The starting design was a nanobody modelled against a mostly helical face of the UPF0223 protein SSP1692.

Target sequence: MEYQYPIDLDWSNDEMMQVVSFFNAVESYYESSVEGEKLLDRYKQFKKIVPGKAEEKQIFKEFENSSGYSSYHAVKAVQSSPDQKLFSAKSK

Starting nanobody: EVQLVESGGGLVQPGRSLTLSCAASGFKFGTAVMGWYRQAPGKQRELVAAIFLDQIIYADSVKGRFTISRDNAKNSIYLQMNSLRPEDTALYYCAAYRLLTERLYWGQGTQVTVSS

Backbone model:
Amino acid sequence: MEYQYPIDLDWSNDEMMQVVSFFNAVESYYESSVEGEKLLDRYKQFKKIVPGKAEEKQIFKEFENSSGYSSYHAVKAVQSSPDQKLFSAKSK
Amino acid sequence: EVQLVESGGGLVQPGRSLTLSCAASGFKFGTAVMGWYRQAPGKQRELVAAIFLDQIIYADSVKGRFTISRDNAKNSIYLQMNSLRPEDTALYYCAAYRLLTERLYWGQGTQVTVSS
Repeated sequence: MEYQYPIDLDWSNDEMMQVVSFFNAVESYYESSVEGEKLLDRYKQFKKIVPGKAEEKQIFKEFENSSGYSSYHAVKAVQSSPDQKLFSAKSK
Repeated sequence: EVQLVESGGGLVQPGRSLTLSCAASGFKFGTAVMGWYRQAPGKQRELVAAIFLDQIIYADSVKGRFTISRDNAKNSIYLQMNSLRPEDTALYYCAAYRLLTERLYWGQGTQVTVSS
């Protein structure tokens, strides 16, 4: 079943900026590098705003369609290497 | 170079409609929060509407009357302004908040004047 856009609630300005902060970290992973703790902390805040997996998947898809960056891959890379401090798509 | 080019402003009577357009270039369109701001004479520039992905924010003063939309294929955003009021008179700016640079980039502005 397809969801209608916008997916969910009216985001406040603060909520929008927290979501933007997460995608800033994803873009940094692809364009330069990002601290794993930073990316995961921002992902945690993103999940407070978008707790549903279906909604997350749709938002990640939309960002990837318009940017070329996979948020899923960035999060999984950091989660898979908990002892590593700095991550970059370019270094792998 | 980031470029934002607005169009569609003009003089209209109260209660009428206008559509503003903004064409963006010089960055990956999906990696910016796109928006419209306005500035009336003697007032501070204020947010009217912003869009990031499929999420939209409106200023309370325009909710229900204005609609922001985005066309990724044309790297453009639009502002449909219905039921215009004299207090909507302002210079309307397209803005891009680029995620990576964390900077706002501005267009030249397009004048909207609502007058009897």

Residues are numbered sequentially along each chain, without an antibody scheme. Phe52 and Leu53 of CDR2 and Leu99 of CDR3 covered a hydrophobic patch around target Val20, Phe23 and Phe63. In CDR1, Lys28 formed a salt bridge with target Glu31 and a hydrogen bond to target Tyr69. All structures and effects described here came from computation, and none was checked in the lab. Each step mutated the working design, meaning the best variant up to that point.

## Step 1: K28Y+G30H

These CDR1 mutations were predicted to impair binding severely. They removed the charge facing target Glu31 and the glycine whose backbone hydrogen-bonded to target Ser66. The variant could not be placed reliably, so its contacts were unknown.

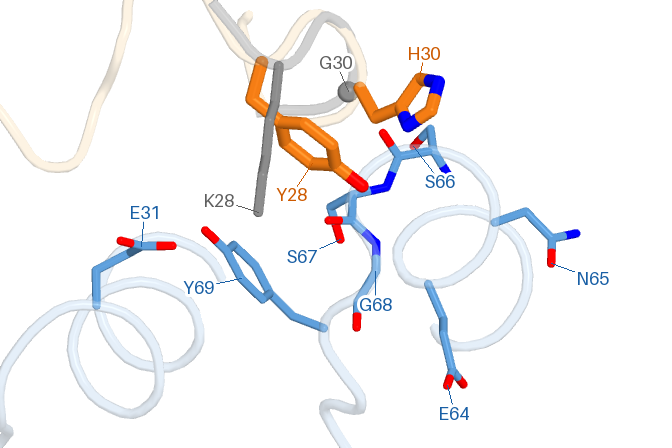
K28Y+G30H overlaid on the earlier pose near target Glu31, Ser66 and Tyr69, with old side chains gray, new ones orange and target residues blue. The close-ups each come from a single predicted structure, whose polar contacts are dashed; the text goes by what most predictions agree on, which may be fewer bonds.

## Step 2: G30P+F52Y+D54T

This combination was predicted to impair binding and gave no trustworthy pose. Proline may have disturbed CDR1's backbone bond to target Ser66, or Tyr52 may have pushed a hydroxyl into the hydrophobic patch. The replaced Asp54 had only grazed target Glu62.

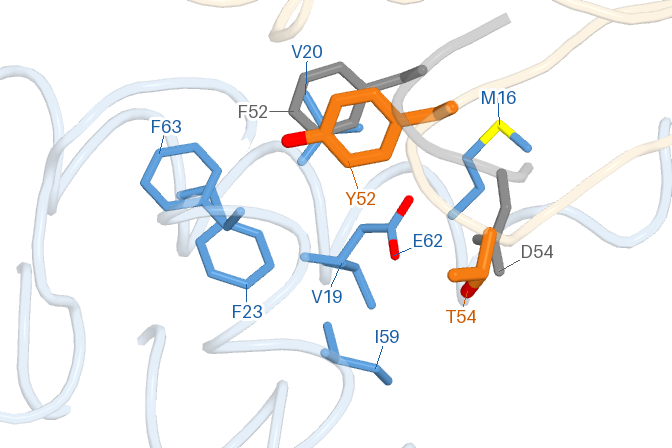
F52Y+D54T with target Met16, Val20, Phe23, Glu62 and Phe63.

## Step 3: D54S

D54S in CDR2 was predicted to improve binding and was kept. Ser54 hydrogen-bonded to target Glu62 through both backbone and side-chain interactions, although framework Arg70 lost its salt bridge to that residue. Swapping an acid for a small hydroxyl group probably relieved repulsion between neighbouring negative charges.

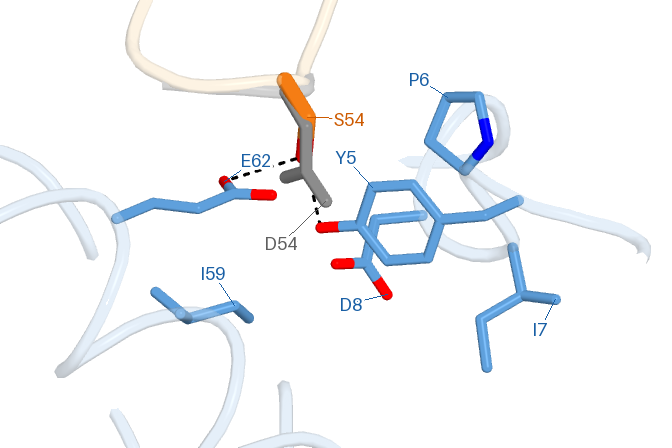
D54S with target Ile7, Asp8 and Glu62.

## Step 4: I57Y

Predicted binding was impaired by I57Y. Ile57 in CDR2 had rested against target Met16, which tyrosine hardly reached. Binder Ile56 gained contact with target Pro6, but Ser54 lost its backbone bond to target Glu62, suggesting that the ring displaced the loop.

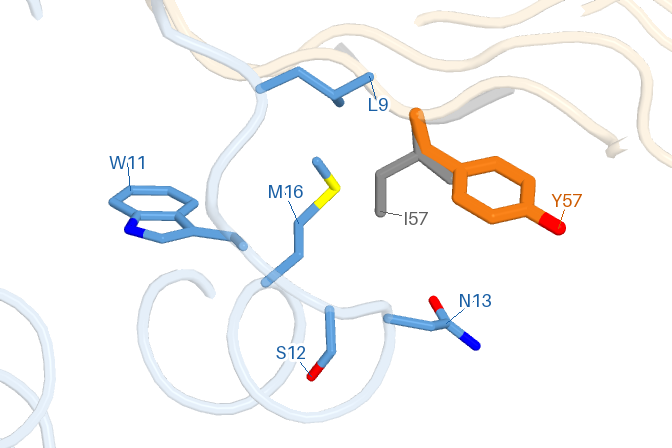
I57Y with target Trp11, Asn13 and Met16.

## Step 5: T31L+Q55R

This pair left predicted binding about the same and was not kept. Leu31 in CDR1 added contact with target Phe63, and Arg55 in CDR2 paired with target Glu55. Losses may have offset these gains, including Gly30's bond to target Ser66 and Leu53's contact with target Phe23.

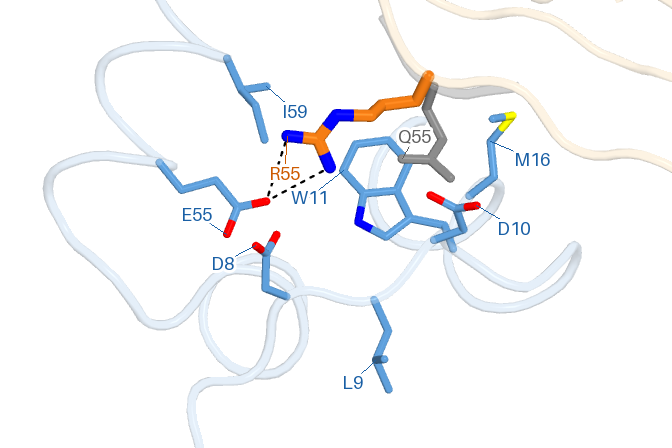
Q55R with target Leu9, Trp11 and Glu55.

## Step 6: K28N+G30H+Y97L

Little change in binding was predicted, and the working design stood. Asn28 held no stable contact, His30 only brushed target Ser66, and Leu97 in CDR3 loosened the tyrosine's hold on target Met17 and Val20. The nanobody shifted, however, and new contacts, such as Ile57 with target Trp11 and Leu99 with target Phe63, may have compensated.

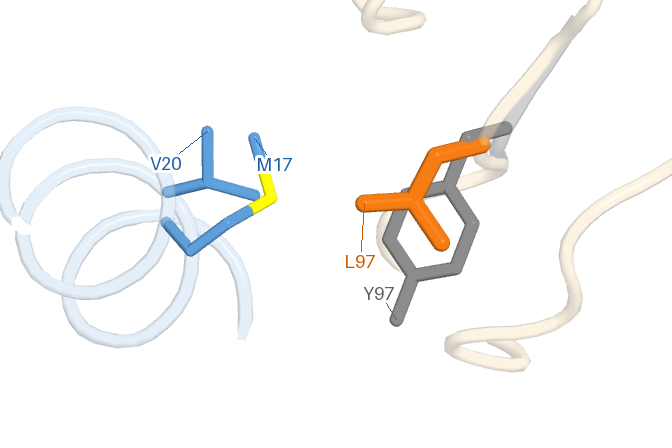
Y97L with target Met17 and Val20.

## Step 7: T31I+Q55R+I56V

Together these were predicted to improve binding, and all joined the working design. Ile31 lay against target Phe63, Ser66 and Ser67, while Val56 stayed peripheral. Arg55 reached target Trp11 and Ile59 and bridged to target Glu55, as suits a long chain with a charged tip. Since step 5 also contained Arg55, the difference presumably involved Ile31 or Val56.

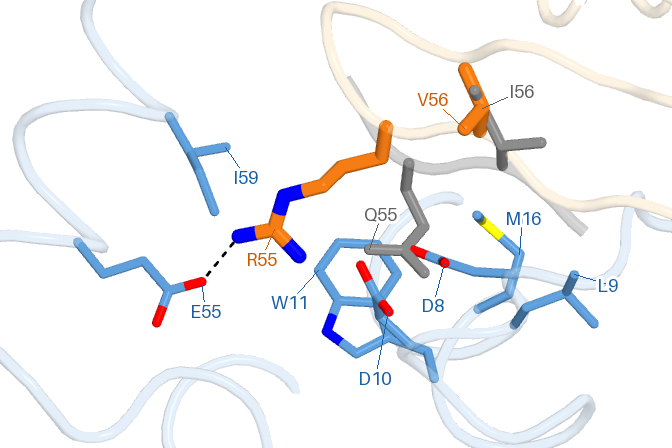
Q55R+I56V with target Leu9, Trp11, Glu55 and Ile59.

## Step 8: K28I

On its own, K28I was predicted to impair binding sharply. The salt bridge to target Glu31 and hydrogen bond to target Tyr69 gave way to a glancing contact with target Ser66. This polar spot appeared to need lysine's reach and charge in this pose, although the shifted variant in step 6 had coped without them.

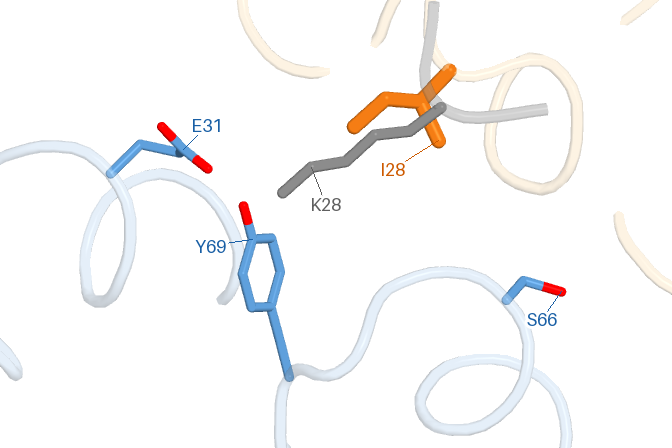
K28I with target Glu31, Ser66 and Tyr69.

## Step 9: L53V+R55H+E102I

A large impairment of binding was predicted for this trio. The shorter Val53 lost target Phe63, His55 gave up the salt bridge to target Glu55, and Ile102 in CDR3 could not replace glutamate's hydrogen bond to target Asn24. The pose also moved, and no single cause could be isolated.

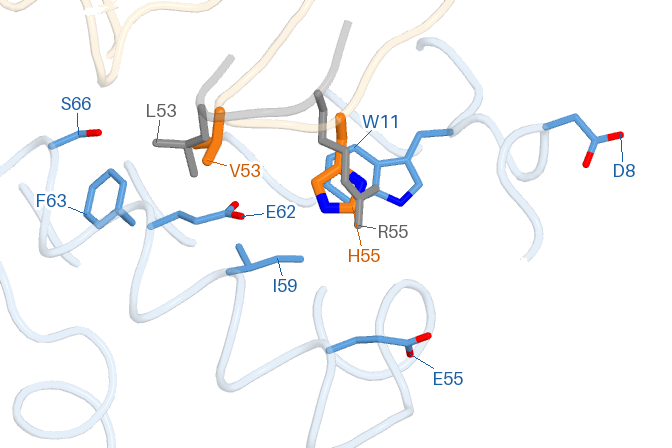
L53V+R55H with target Trp11, Glu55, Glu62 and Phe63.

## Step 10: R55N+I57Y+L100H

These mutations were predicted to impair binding. Asn55 kept target Trp11 but lost the salt bridge, Tyr57 moved to target Ser12 and Asn13, and His100 in CDR3 traded packing for a backbone bond to target Glu27. In the altered pose, binder Lys28 and Ser54 also lost hydrogen bonding, which probably added to the cost.

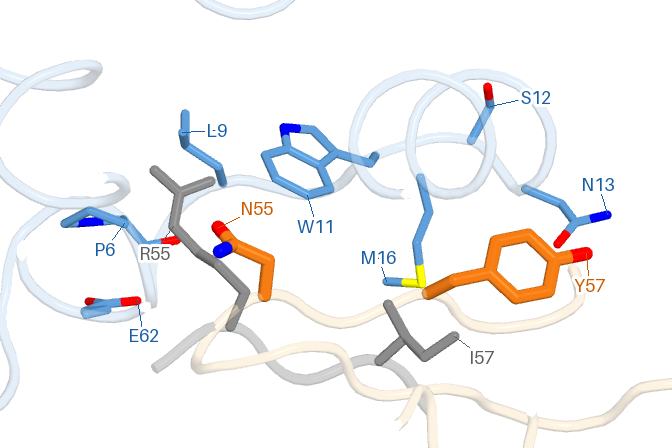
R55N+I57Y with target Trp11, Ser12 and Asn13.

## Step 11: S54T+V56A

Binding was predicted to improve with this CDR2 pair, and both were carried forward. Thr54 packed against and hydrogen-bonded to target Glu62, and its backbone paired with that of target Ile7. Ala56 settled on target Pro6. Arg55 switched its salt bridge from target Glu55 to Glu62. Together the mutations may have seated CDR2 closer to the target's N-terminal loop.

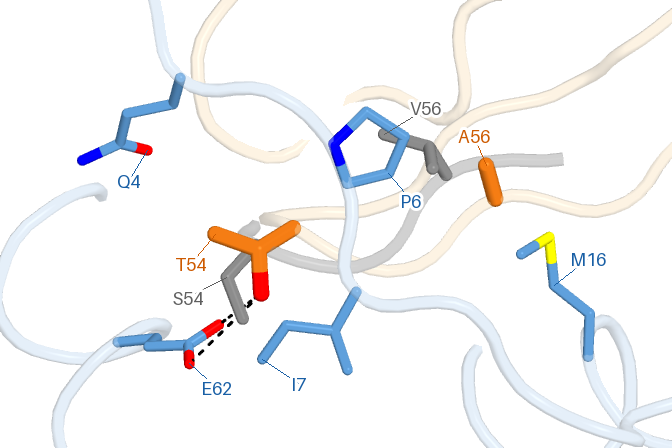
S54T+V56A with target Pro6, Ile7 and Glu62.

## Step 12: L99V

Shortening this CDR3 side chain was predicted to impair binding. Val99 kept the backbone bond to target Asn24 and picked up target Glu27, but no longer reached target Phe23. Leucine's extra length seemed necessary to engage that ring.

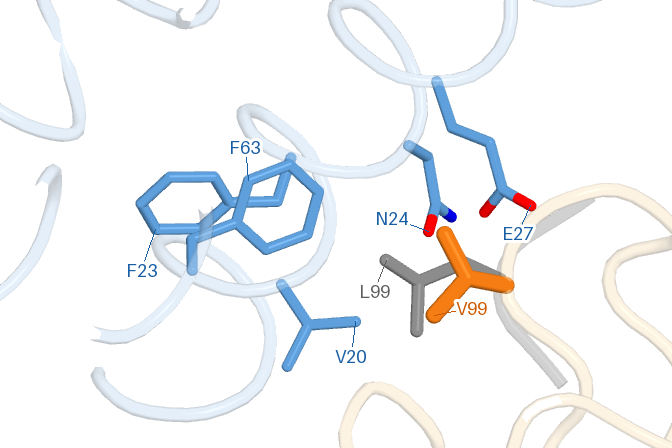
L99V with target Val20, Phe23, Asn24 and Glu27.

## Step 13: A56T+Y97H+E102G

This set was predicted to impair binding greatly. Thr56 left target Pro6, and the more polar His97 lost most of tyrosine's contact with target Met17 and Val20. Glu102 had been only marginally engaged, though glycine there may have made CDR3 floppier.

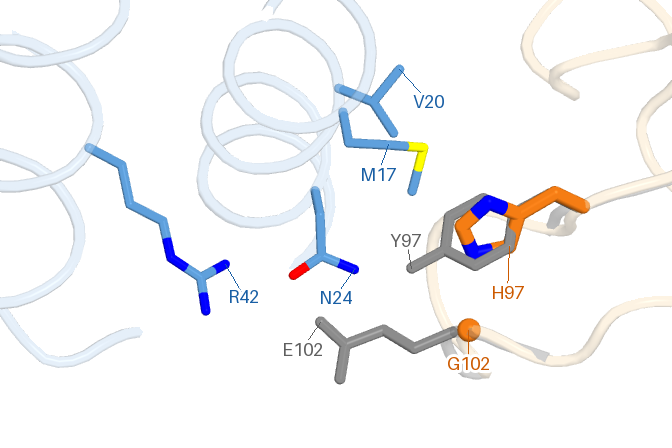
Y97H+E102G with target Met17, Val20, Asn24 and Arg42.

## Step 14: L100Y

L100Y was predicted to impair binding. The CDR3 tyrosine retained leucine's contacts with target Glu27, Ser28 and Glu31 and added hydrogen bonds to target Glu27 and Ser32, so the contacts did not explain the result.

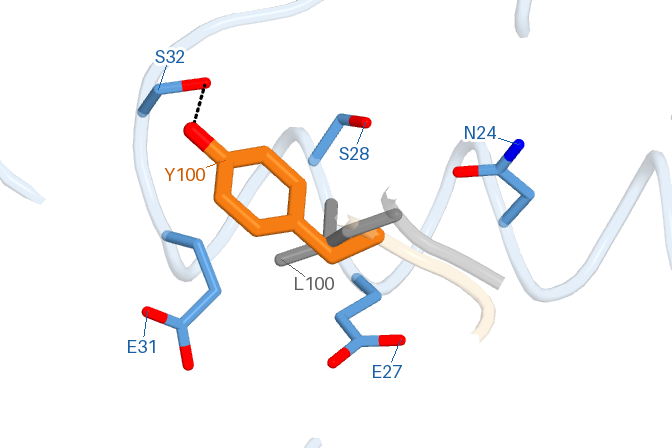
L100Y with target Glu27, Ser28, Glu31 and Ser32.

## Step 15: I57N

Predicted binding was essentially unchanged by I57N, which was not adopted. Asn57 left target Trp11 and Met16 and lay against target Ser12 and Asn13. Those polar neighbours may accommodate a small amide more easily than the bulky tyrosine tried earlier.

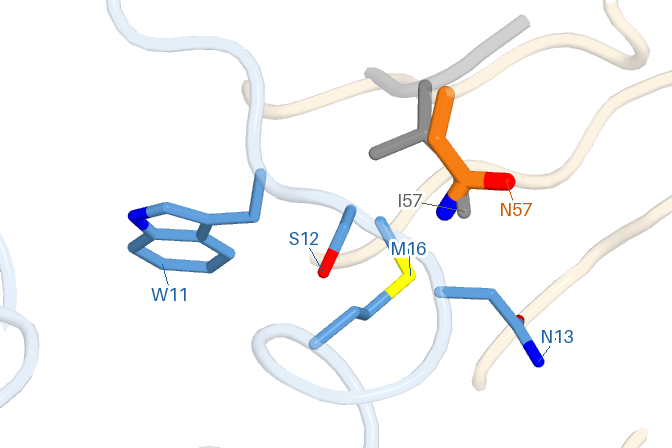
I57N with target Trp11, Ser12, Asn13 and Met16.

## Step 16: K28F+F52I

This pair heavily impaired predicted binding, and no dependable pose emerged. It removed both the charge paired with target Glu31 and the ring covering target Met16, Val20 and Phe23, so either loss could have contributed.

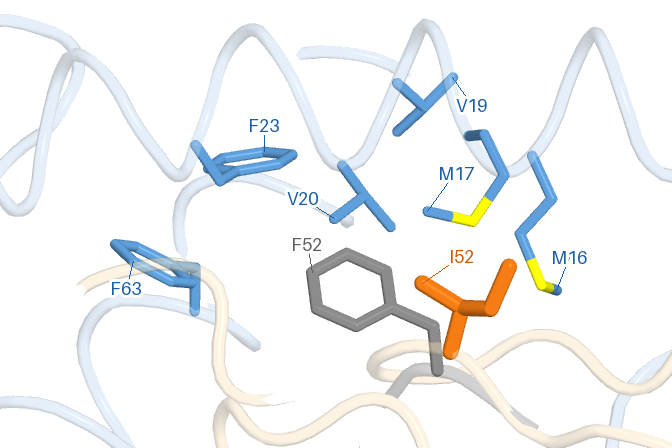
F52I overlaid on the earlier pose near target Met16, Val20 and Phe23.

## Step 17: R55K+L99F+L100I

These mutations were predicted to impair binding markedly. Lys55 bridged to target Glu55 but lost target Leu9 and Ile59, and Ile100 kept only target Glu27. Phe99 abandoned target Phe23 and the bond to target Asn24. It moved toward target Met17, possibly crowding binder Tyr97, which lost its packing.

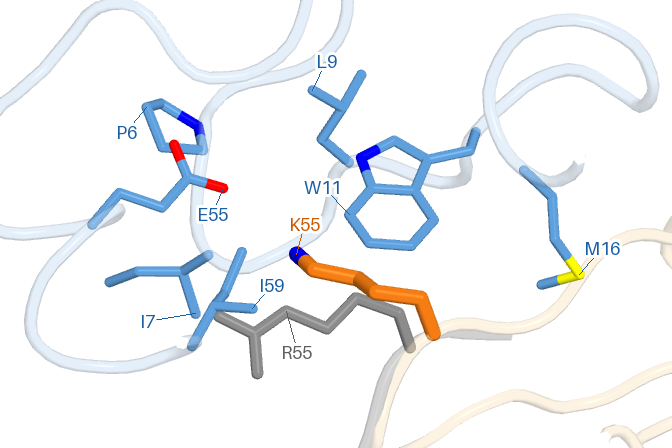
R55K with target Leu9, Trp11, Glu55 and Ile59.

## Step 18: F52I

F52I alone was predicted to impair binding severely. Ile52 touched target Met16 but lost target Val20 and Phe23. A branched aliphatic chain apparently could not span the patch as the flat ring had.

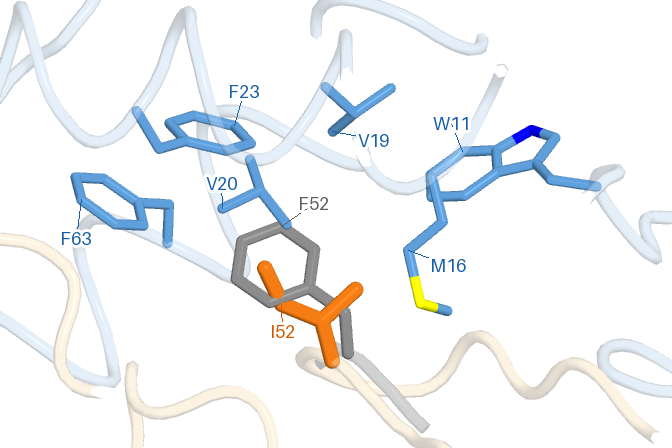
F52I with target Met16, Val20, Phe23 and Phe63.

## The resulting design and the target's preferences

The best design came from step 11 and differed from the start by T31I+D54T+Q55R+I56A. It was predicted to bind far better, with a confidently modelled interface in which the framework also met target Tyr3, Gln4 and Tyr5.

Final nanobody: EVQLVESGGGLVQPGRSLTLSCAASGFKFGIAVMGWYRQAPGKQRELVAAIFLTRAIYADSVKGRFTISRDNAKNSIYLQMNSLRPEDTALYYCAAYRLLTERLYWGQGTQVTVSS

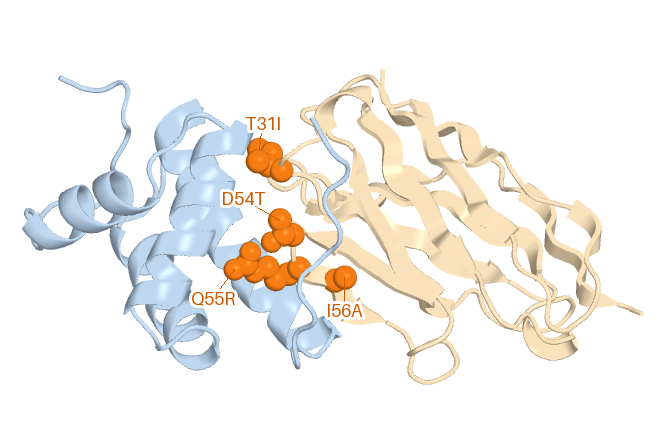
The final complex, with the target pale blue, the binder pale orange and side chains that differ from the start as orange spheres.

The predictions favored a binder with a well-fitted hydrophobic centre: an aromatic Phe52 and a leucine at 99 over target Val20 and Phe23. Beside it, they favored a positive Lys28 facing target Glu31, and leucine over tyrosine at 100. Single mutations supported each of these choices.

Near target Glu62, they preferred a small, neutral hydroxyl side chain at binder position 54. Support for Ile31, Leu53, a long cationic Arg55, a small Ala56 and Tyr97 was less direct, coming from combined mutations. Binder position 57 accepted isoleucine or asparagine. The choices to avoid, by these predictions, were an acid at 54, a hydrophobic residue at 28, shorter branched chains at 52 or 99, and tyrosine at 57 or 100.